The target is a bacterial lipocalin-like domain-containing protein.

Target sequence: MNKSEKAVLGAWRITDMEVWDADYFDSEVPAHITLRDDLTGAFQFGLVQGDIDARVGGVGGVALVEFSWSGFDENDPMSGRGWLEVTGDQAQGRIFIHLGDDSAFTAVRAG

Starting nanobody, numbered sequentially like the target: EVQLVESGGGVVQPGGSLRLSCAASGSTSDFFFAAWYRQAPGKQRELVALIFANGGTFSADSVKGRFTISRVNAKDTVYLQMNSLRPEDTALYYCYMDDADPSSNNHYWGQGTLVTVSS

Modelled complex:
């Protein structure tokens, strides 16, 4: 596993989102994204949750994660894509719901 | 099987302090998140404080400077130190933990411990 891949693994706490406030994105569980060493993962914010399939690249000390996901908004099947740019213990990105909303987010390393 | 047991709730006057405890039984030696949520009558549940596996913390704006979350690694116990309590802090307080193995996607909740702040 290369340096960029190792840099993105683990749990990320979502600290802010463009479209939703904390009353929503922390309503069910603490909002988060996780990435495993096989580059699968999961996220949840509010009622939106998904399983992640990721690819990692990057240059100049910045790791870029690009992913697709499938999951649910409560009971409604959903899918989409997103990206996460990691610098040290900080991250920013955007998550897209297929045929739906998209939102920027920020995150910090939680473990 | 993981079970979370909260304790430390009770009745206290405004300005007082309480320390809530949450003990995990079972195989939870590591977690990504541990947290305290609260729910007042007629209101939605809200995140109060959060501690990460790496020791970082978050507190809701309504409790910043008054509540402190902490962890005792040797005992799988999470605490909420609640100081300068106010009547609006009256709620049922729930412990939450997320398993360190995300492939199982396990989220654990306690039964809750009641905190009442009244004069």
């Amino acid at each position: 596993m290369n340096k960029s891949e190792k840099a993105v693994l683990g749990a990320w706490r979502i600290t802010d989102m463009e479209v939703w406030d904390a009353d929503y994105f922390d309503s069910e569980v603490p909002a988060h994204i996780t990435l495993r060493d096989d580059l699968t993962g999961a996220f949840q914010f509010g009622l939106v949750q998904g399983d992640i399939d990721a690819r990692v690249g990057g240059v100049g000390g910045v790791a870029l994660v690009e992913f697709s996901w499938s999951g649910f908004d409560e009971n409604d099947p959903m899918s989409g894509r997103g990206w996460l740019e990691v610098t040290g213990d900080q991250a920013q990105g955007r998550i897209f719901i297929h045929l739906g909303d998209d939102s920027a987010f920020t995150a910090v390393r939680a473990g | 099987e993981v079970q979370l047991v909260e304790s430390g709730g009770g009745v206290v006057q405004p300005g007082g302090s309480l320390r809530l405890s949450c003990a995990a039984s079972g195989s939870t030696s590591d977690f990504f998140f541990a947290a305290w949520y609260r729910q007042a009558p007629g209101k939605q549940r809200e995140l109060v404080a959060l501690i990460f596996a790496n020791g970082g913390t978050f507190s809701a704006d309504s409790v910043k400077g008054r509540f402190t979350i902490s962890r005792v690694n040797a005992k799988d116990t999470v605490y909420l130190q609640m100081n300068s309590l106010r009547p609006e802090d009256t709620a049922l307080y729930y412990c939450y933990m997320d398993d360190a193995d995300p492939s199982s996607n396990n989220h654990y909740w306690g039964q809750g411990t009641l905190v009442t702040v009244s004069s």

All structures and binding outcomes here are computed predictions, and none has been measured.

## N54V/P102T

In the starting nanobody, our baseline, CDR2 residue N54 hydrogen-bonds to the backbone of target R109 and A110, while CDR3 residue P102 rests against target R36. Following N54V/P102T, how does binding compare with the baseline?

It is predicted to be far worse, with no reliable pose. Valine cannot make asparagine's side-chain hydrogen bond, a plausible cost, but the two mutations cannot be judged separately.

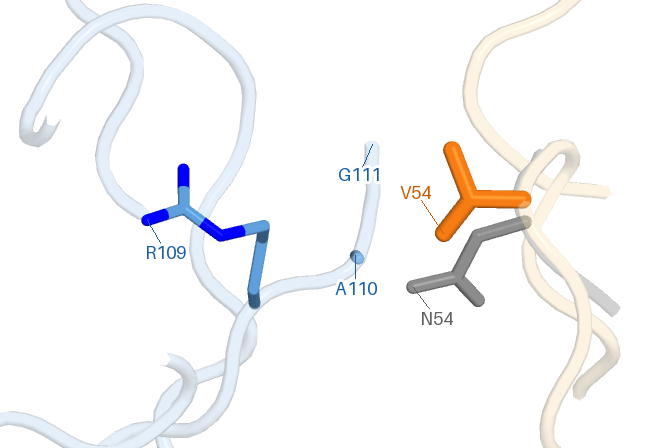
N54V overlaid on the baseline pose near R109, A110 and G111, with the old side chain gray, the new one orange and target residues blue. In every panel, a dashed line is a polar contact in that particular model; some don't hold up in repeat predictions, and the text doesn't count them.

## F33I

F33, in the binder's CDR1, lies against target R13, H32 and A110. Can you tell me whether the F33I variant gains or loses affinity?

It is predicted to lose affinity. I33 reaches only target P30. Binder F58 picks up target R13, but F52 loses target V108 and N54 loses its backbone bond to A110. With these neighbours, the smaller side chain seems unable to replace the ring.

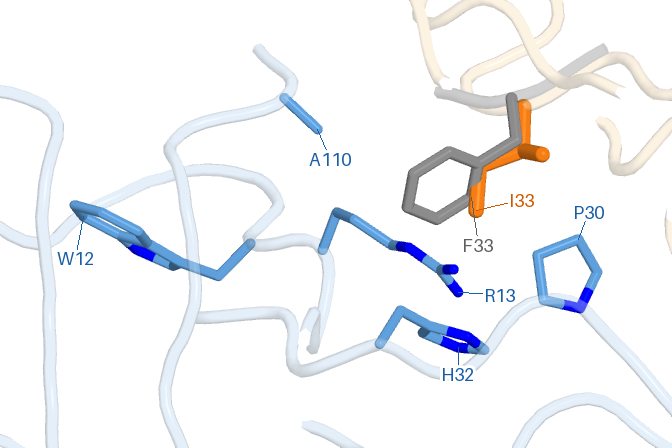
F33I with target R13, P30, H32 and A110.

## L50W/F58M

In CDR2, binder L50 sits against target R13 and P30, and F58 grazes R13. Does L50W/F58M do anything to binding?

Yes, it is predicted to weaken it greatly, and no convincing complex emerges. Tryptophan may be too bulky for the space leucine fills, though F58M could also contribute.

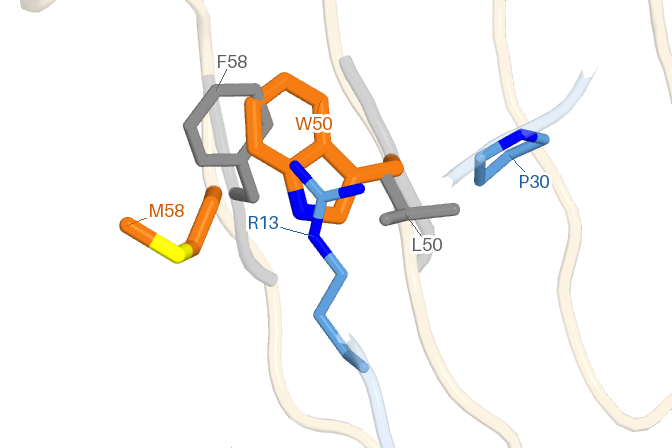
L50W/F58M overlaid on the baseline pose beside target R13 and P30.

## F32S

The binder's F32, in CDR1, leans on target A11. Is F32S expected to enhance or reduce affinity?

It is expected to reduce it sharply, leaving no dependable pose. One lost contact hardly explains so much, so the ring may also help position CDR1 in this design.

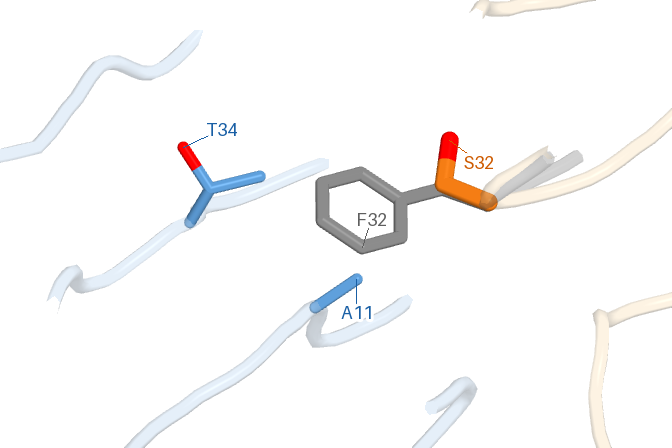
F32S overlaid on the baseline pose near target A11 and T34.

## L50G/S103E

Binder L50 touches target R13 and P30, while S103, in CDR3, only brushes target R36. How does L50G/S103E compare with the baseline?

It is predicted to bind far worse, with no trustworthy placement. Glycine removes the side chain at 50 and probably leaves a gap. Glutamate might in principle pair with R36, but its own effect is unknown.

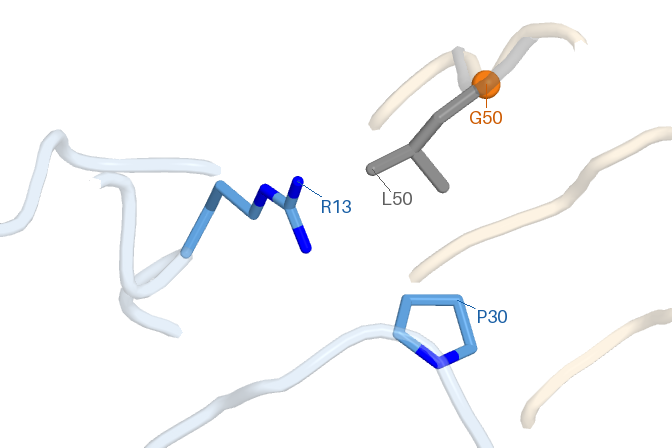
L50G overlaid on the baseline pose beside target R13 and P30.

## L50I

L50I alone changes the shape of the binder side chain that meets target R13 and P30, while keeping its size. Does this variant gain or lose affinity?

It gains predicted affinity, and L50I enters the baseline. I50 touches the same two residues, so the contacts do not explain the gain. Isoleucine branches closer to the backbone, which may fit more snugly or steady the binder's strand.

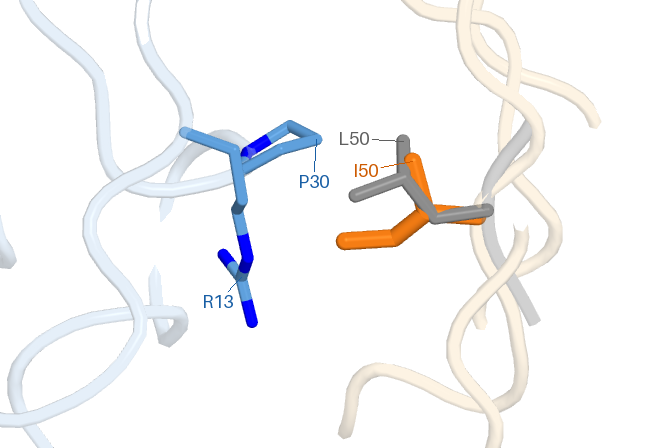
L50I with target R13 and P30.

## F33Y/Y96L

Binder F33 now contacts target A11, R13, P30, H32 and A110, and Y96, in CDR3, covers target V29 and P30. Does F33Y/Y96L make any difference?

Yes, it weakens predicted binding. Y33 keeps only P30, and L96 only V29. Binder A53 and N54 lose their backbone-to-backbone bonds with target A110, and P102 loses its bond to target R36. New contacts, including hydrogen bonds from N54 to A110 and S103 to R36, apparently fail to compensate. Either mutation could be responsible.

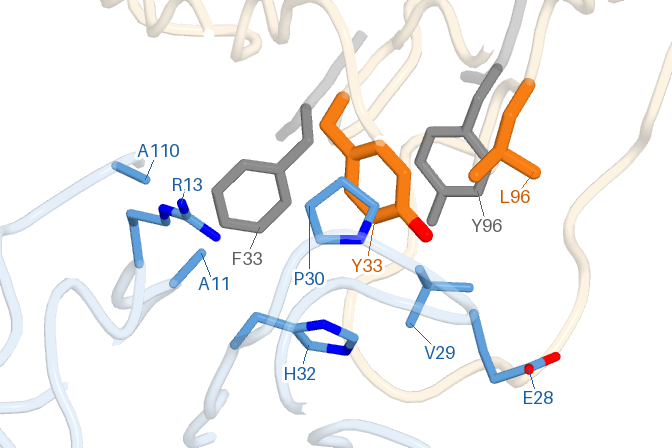
F33Y/Y96L with target A11, R13, V29, P30, H32 and A110.

## F32S/F52L

Binder F32 rests on target A11 and T34, and F52, in CDR2, on target R13, V108 and A110. Should we expect F32S/F52L to enhance or reduce affinity?

It is expected to enhance it, and both mutations join the baseline. S32 touches A110, while L52 keeps R13 and A110. Binder F58 gains target T15 and framework R45 bonds to the backbone of target E28, although N54 stops packing against A110.

Removing two rings may let the binder settle differently. F32S was very costly earlier, so its effect seems to depend on having I50, L52 or both.

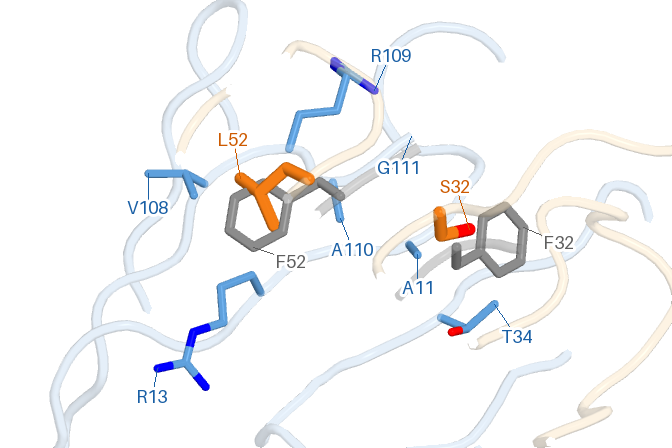
F32S/F52L with target A11, R13, T34, V108 and A110.

## F33Y

In this baseline, binder F33 meets target P30, H32 and A110. With only a hydroxyl added by F33Y, how does binding compare?

It is predicted to be far worse, and the model finds no convincing pose. The hydroxyl may lack room or a hydrogen-bond partner, which would also fit the earlier result for F33Y/Y96L.

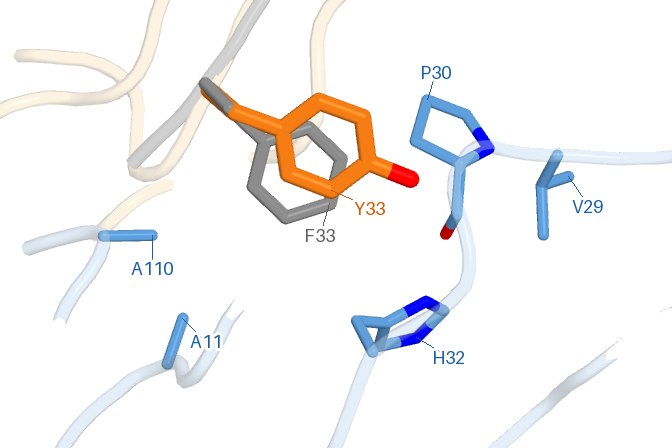
F33Y overlaid on the baseline pose near target P30, H32 and A110.

## S32D/S104G

Binder S32 lies against target A110, and S104, in CDR3, skims target R36. Can you tell whether S32D/S104G gains or loses affinity?

It is predicted to lose a great deal, with no reliable complex. Aspartate puts a charge beside a nonpolar residue, and glycine may loosen CDR3. Either could account for the loss.

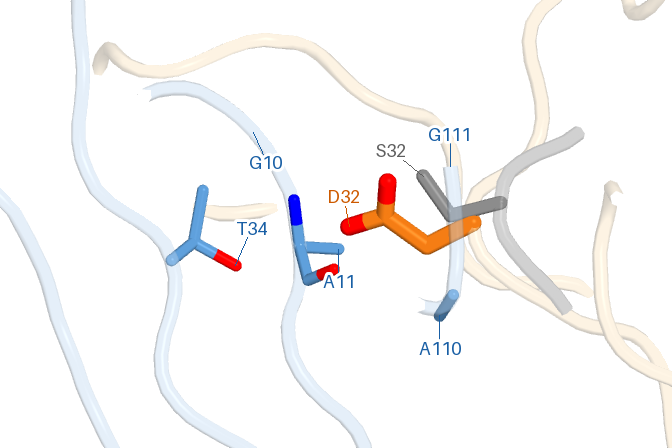
S32D overlaid on the baseline pose near target A11, T34, A110 and G111.

## F33I with S32, I50 and L52

Binder F33 still contacts target P30, H32 and A110. Does F33I do anything to binding in this setting?

Yes, it is predicted to strengthen it greatly, and I33 is carried forward. It touches R13, P30 and A110, whereas in the starting design it reached only P30. The changes at 32, 50 and 52 presumably let a compact side chain sit among all three. The same mutation can have opposite effects with different neighbours.

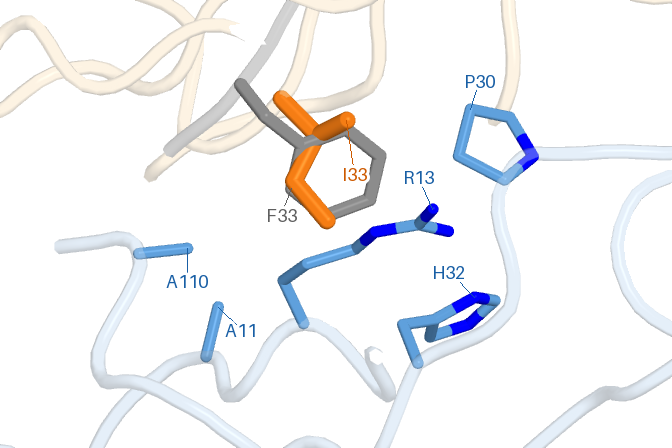
F33I with target R13, P30, H32 and A110.

## F58Y

The ring of binder F58 lies on target R13 and T15. Is F58Y expected to raise or lower affinity?

It is expected to do neither, so the baseline keeps F58. Y58 only grazes target R13 and A22. The lighter contact has no clear cost, perhaps because an aromatic ring remains and the hydroxyl can face water.

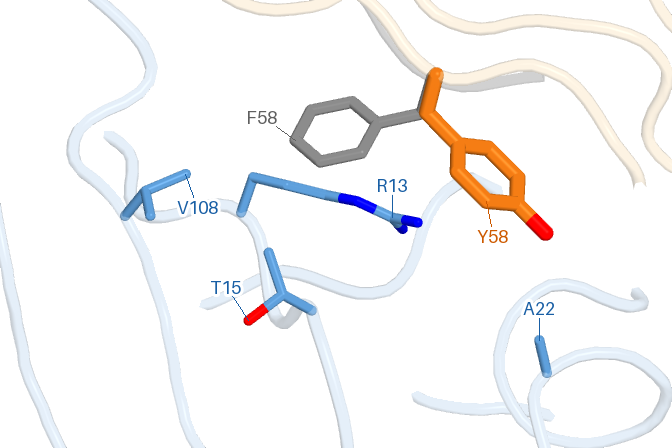
F58Y with target R13, T15, A22 and V108.

## F58D

F58D replaces that same binder ring, over target R13 and T15, with a short acidic side chain. How does this variant compare with the baseline?

It is predicted to bind far worse. D58 makes no lasting contact with the target, so no salt bridge to R13 takes hold. The position seems to need the reach and broad surface that phenylalanine and tyrosine share.

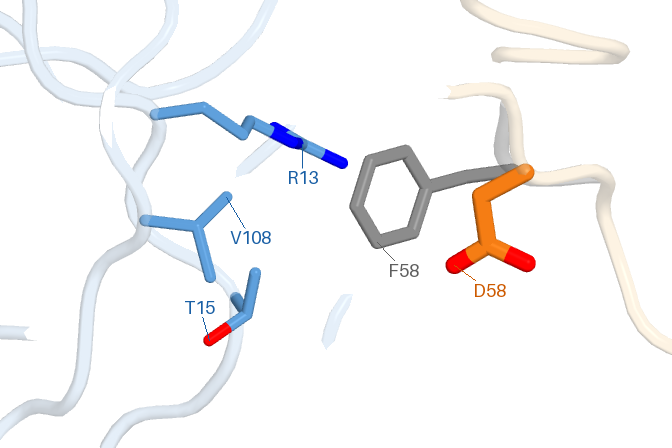
F58D with target R13, T15 and V108.

## S103P

Binder S103 makes only glancing contact with target R36. Does the S103P variant gain or lose affinity?

It loses predicted affinity. P103 rests against R36 and hydrogen-bonds to it through the backbone, but neighbouring P102 gives up its own bond to R36. The bond has merely moved, and two consecutive prolines may constrain the loop unfavorably.

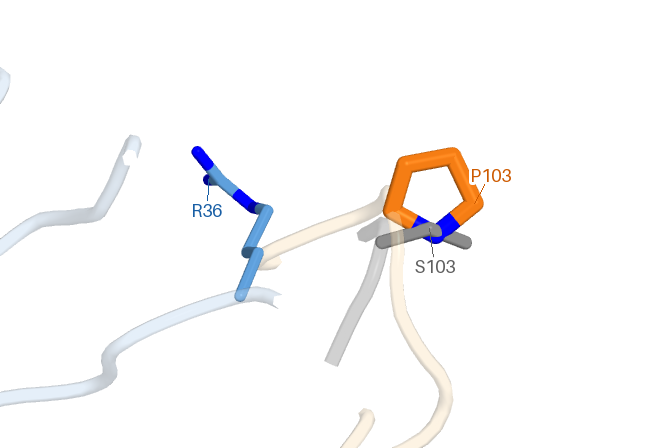
S103P with target R36.

## I50F

Binder I50 nestles against target R13 and P30. Does I50F change binding at all?

Yes, it is predicted to weaken it severely, and no credible pose remains. The ring is probably too large. Taken with the tryptophan and glycine variants, which each carried a second mutation, this suggests a space suited to a medium aliphatic side chain.

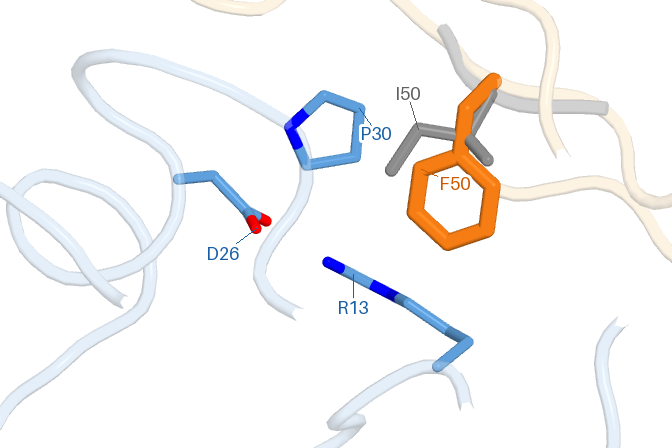
I50F with target R13, D26 and P30.

## I33L/A35I

In CDR1, binder I33 contacts target R13, P30 and A110, while A35 just reaches P30. Is I33L/A35I expected to enhance or reduce affinity?

It is expected to reduce it greatly, with no dependable placement. The larger residue at 35 may crowd P30, or leucine may have the wrong shape for 33. This pair cannot tell us which.

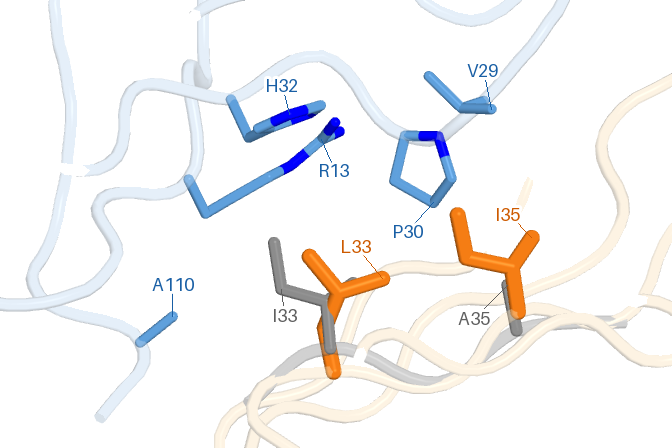
I33L/A35I overlaid on the baseline pose near target R13, V29, P30 and A110.

## A53K/P102L

Binder A53, in CDR2, and P102 both hydrogen-bond through their backbones, to target A110 and R36 respectively. Following A53K/P102L, how does binding compare with the baseline?

It is predicted to be comparable, and neither mutation is kept. Both bonds survive, K53 adds contact with target G111, and L102 with target G10 and T34. Backbone bonds can outlast a change of side chain, which may explain the tolerance, but the added contacts bring no evident net benefit.

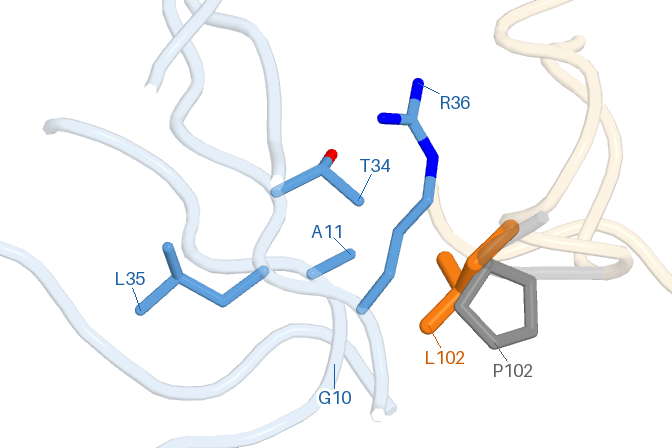
P102L with target G10, T34 and R36.

## Y96S

Binder Y96 spans target V29 and P30. Can you tell me whether Y96S gains or loses affinity?

It is predicted to lose heavily, leaving no reliable pose. Serine keeps a hydroxyl but lacks the ring, so covering this nonpolar stretch of loop is probably what matters. The earlier leucine variant, which also carried F33Y, covered only V29 and fits that reading.

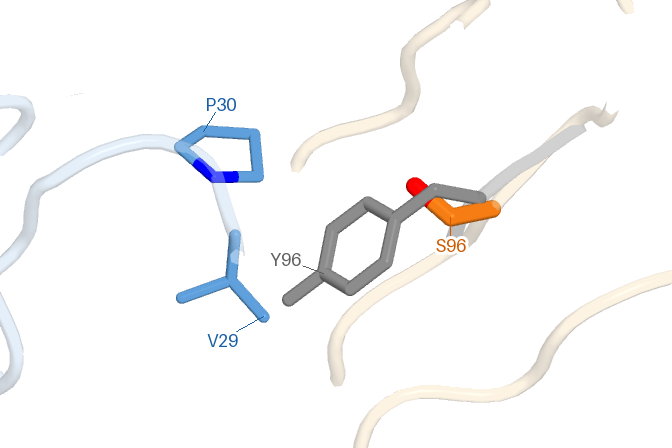
Y96S overlaid on the baseline pose beside target V29 and P30.

## S32N/A53Y

Binder S32 now lightly touches target A11, A110 and G111, and A53 makes its backbone bond to A110. Does S32N/A53Y do anything to binding?

Yes, it is predicted to weaken it greatly. N32 rests on A11 and Y53 keeps the backbone bond, so the contacts offer no clear explanation. Added bulk at either position is a possible cause.

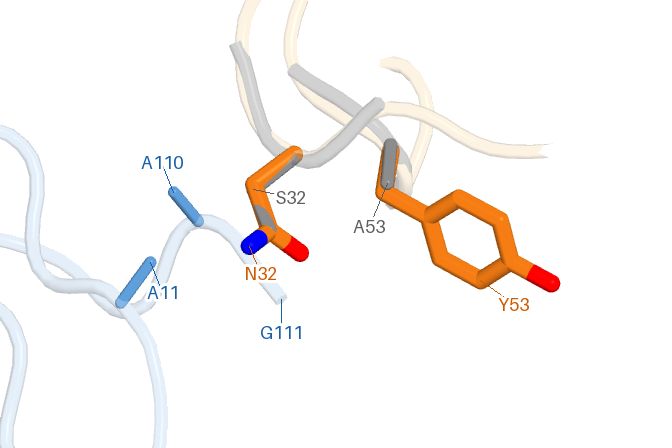
S32N/A53Y with target A11, A110 and G111.

## What does this target want?

The best design carries F32S/F33I/L50I/F52L. It has a confidently modelled interface and is predicted to bind far better than the starting nanobody.

Final sequence: EVQLVESGGGVVQPGGSLRLSCAASGSTSDFSIAAWYRQAPGKQRELVAIILANGGTFSADSVKGRFTISRVNAKDTVYLQMNSLRPEDTALYYCYMDDADPSSNNHYWGQGTLVTVSS

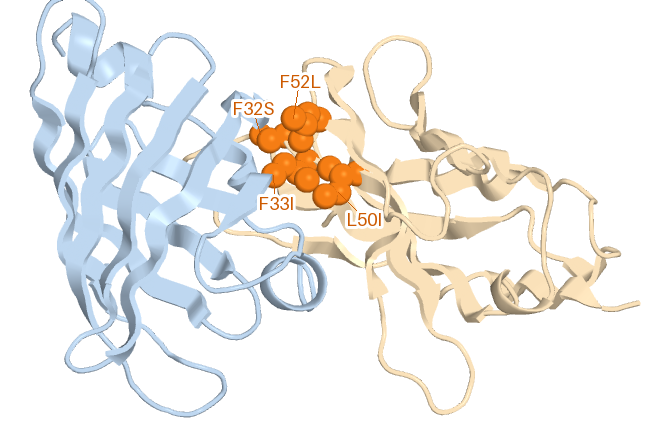
The final complex, with the target pale blue, the binder pale orange and the side chains that differ from the start as orange spheres.

The predictions favor compact aliphatic side chains around target R13, P30 and A110, supplied by binder I33, I50 and L52, with a small serine nearby at 32. These work as a set, since S32 and I33 each lowered predicted binding when placed alone in the starting design. Aromatic rings are favored at binder 96, over target V29 and P30, and at 58, near R13, where phenylalanine and tyrosine do about equally well.

Polar contacts complete the modelled interface. Binder A53 and N54 bond to the target backbone at R109 and A110, and the backbone of P102 bonds to R36. From the framework, Y37 bonds to the backbone of target D26 and V29, L47 rests on D26, and R45 forms a salt bridge with E28, though no variant tests these three positions.

The predictions argue against a ring at 50, tyrosine at 33, aspartate at 58, serine at 96 and proline at 103. Glycine at 50, valine at 54, isoleucine at 35 and aspartate or asparagine at 32 are also suspect, but each appears only alongside another mutation. Overall, the predictions favor a close fit around R13 and P30 that preserves the backbone bonds to A110.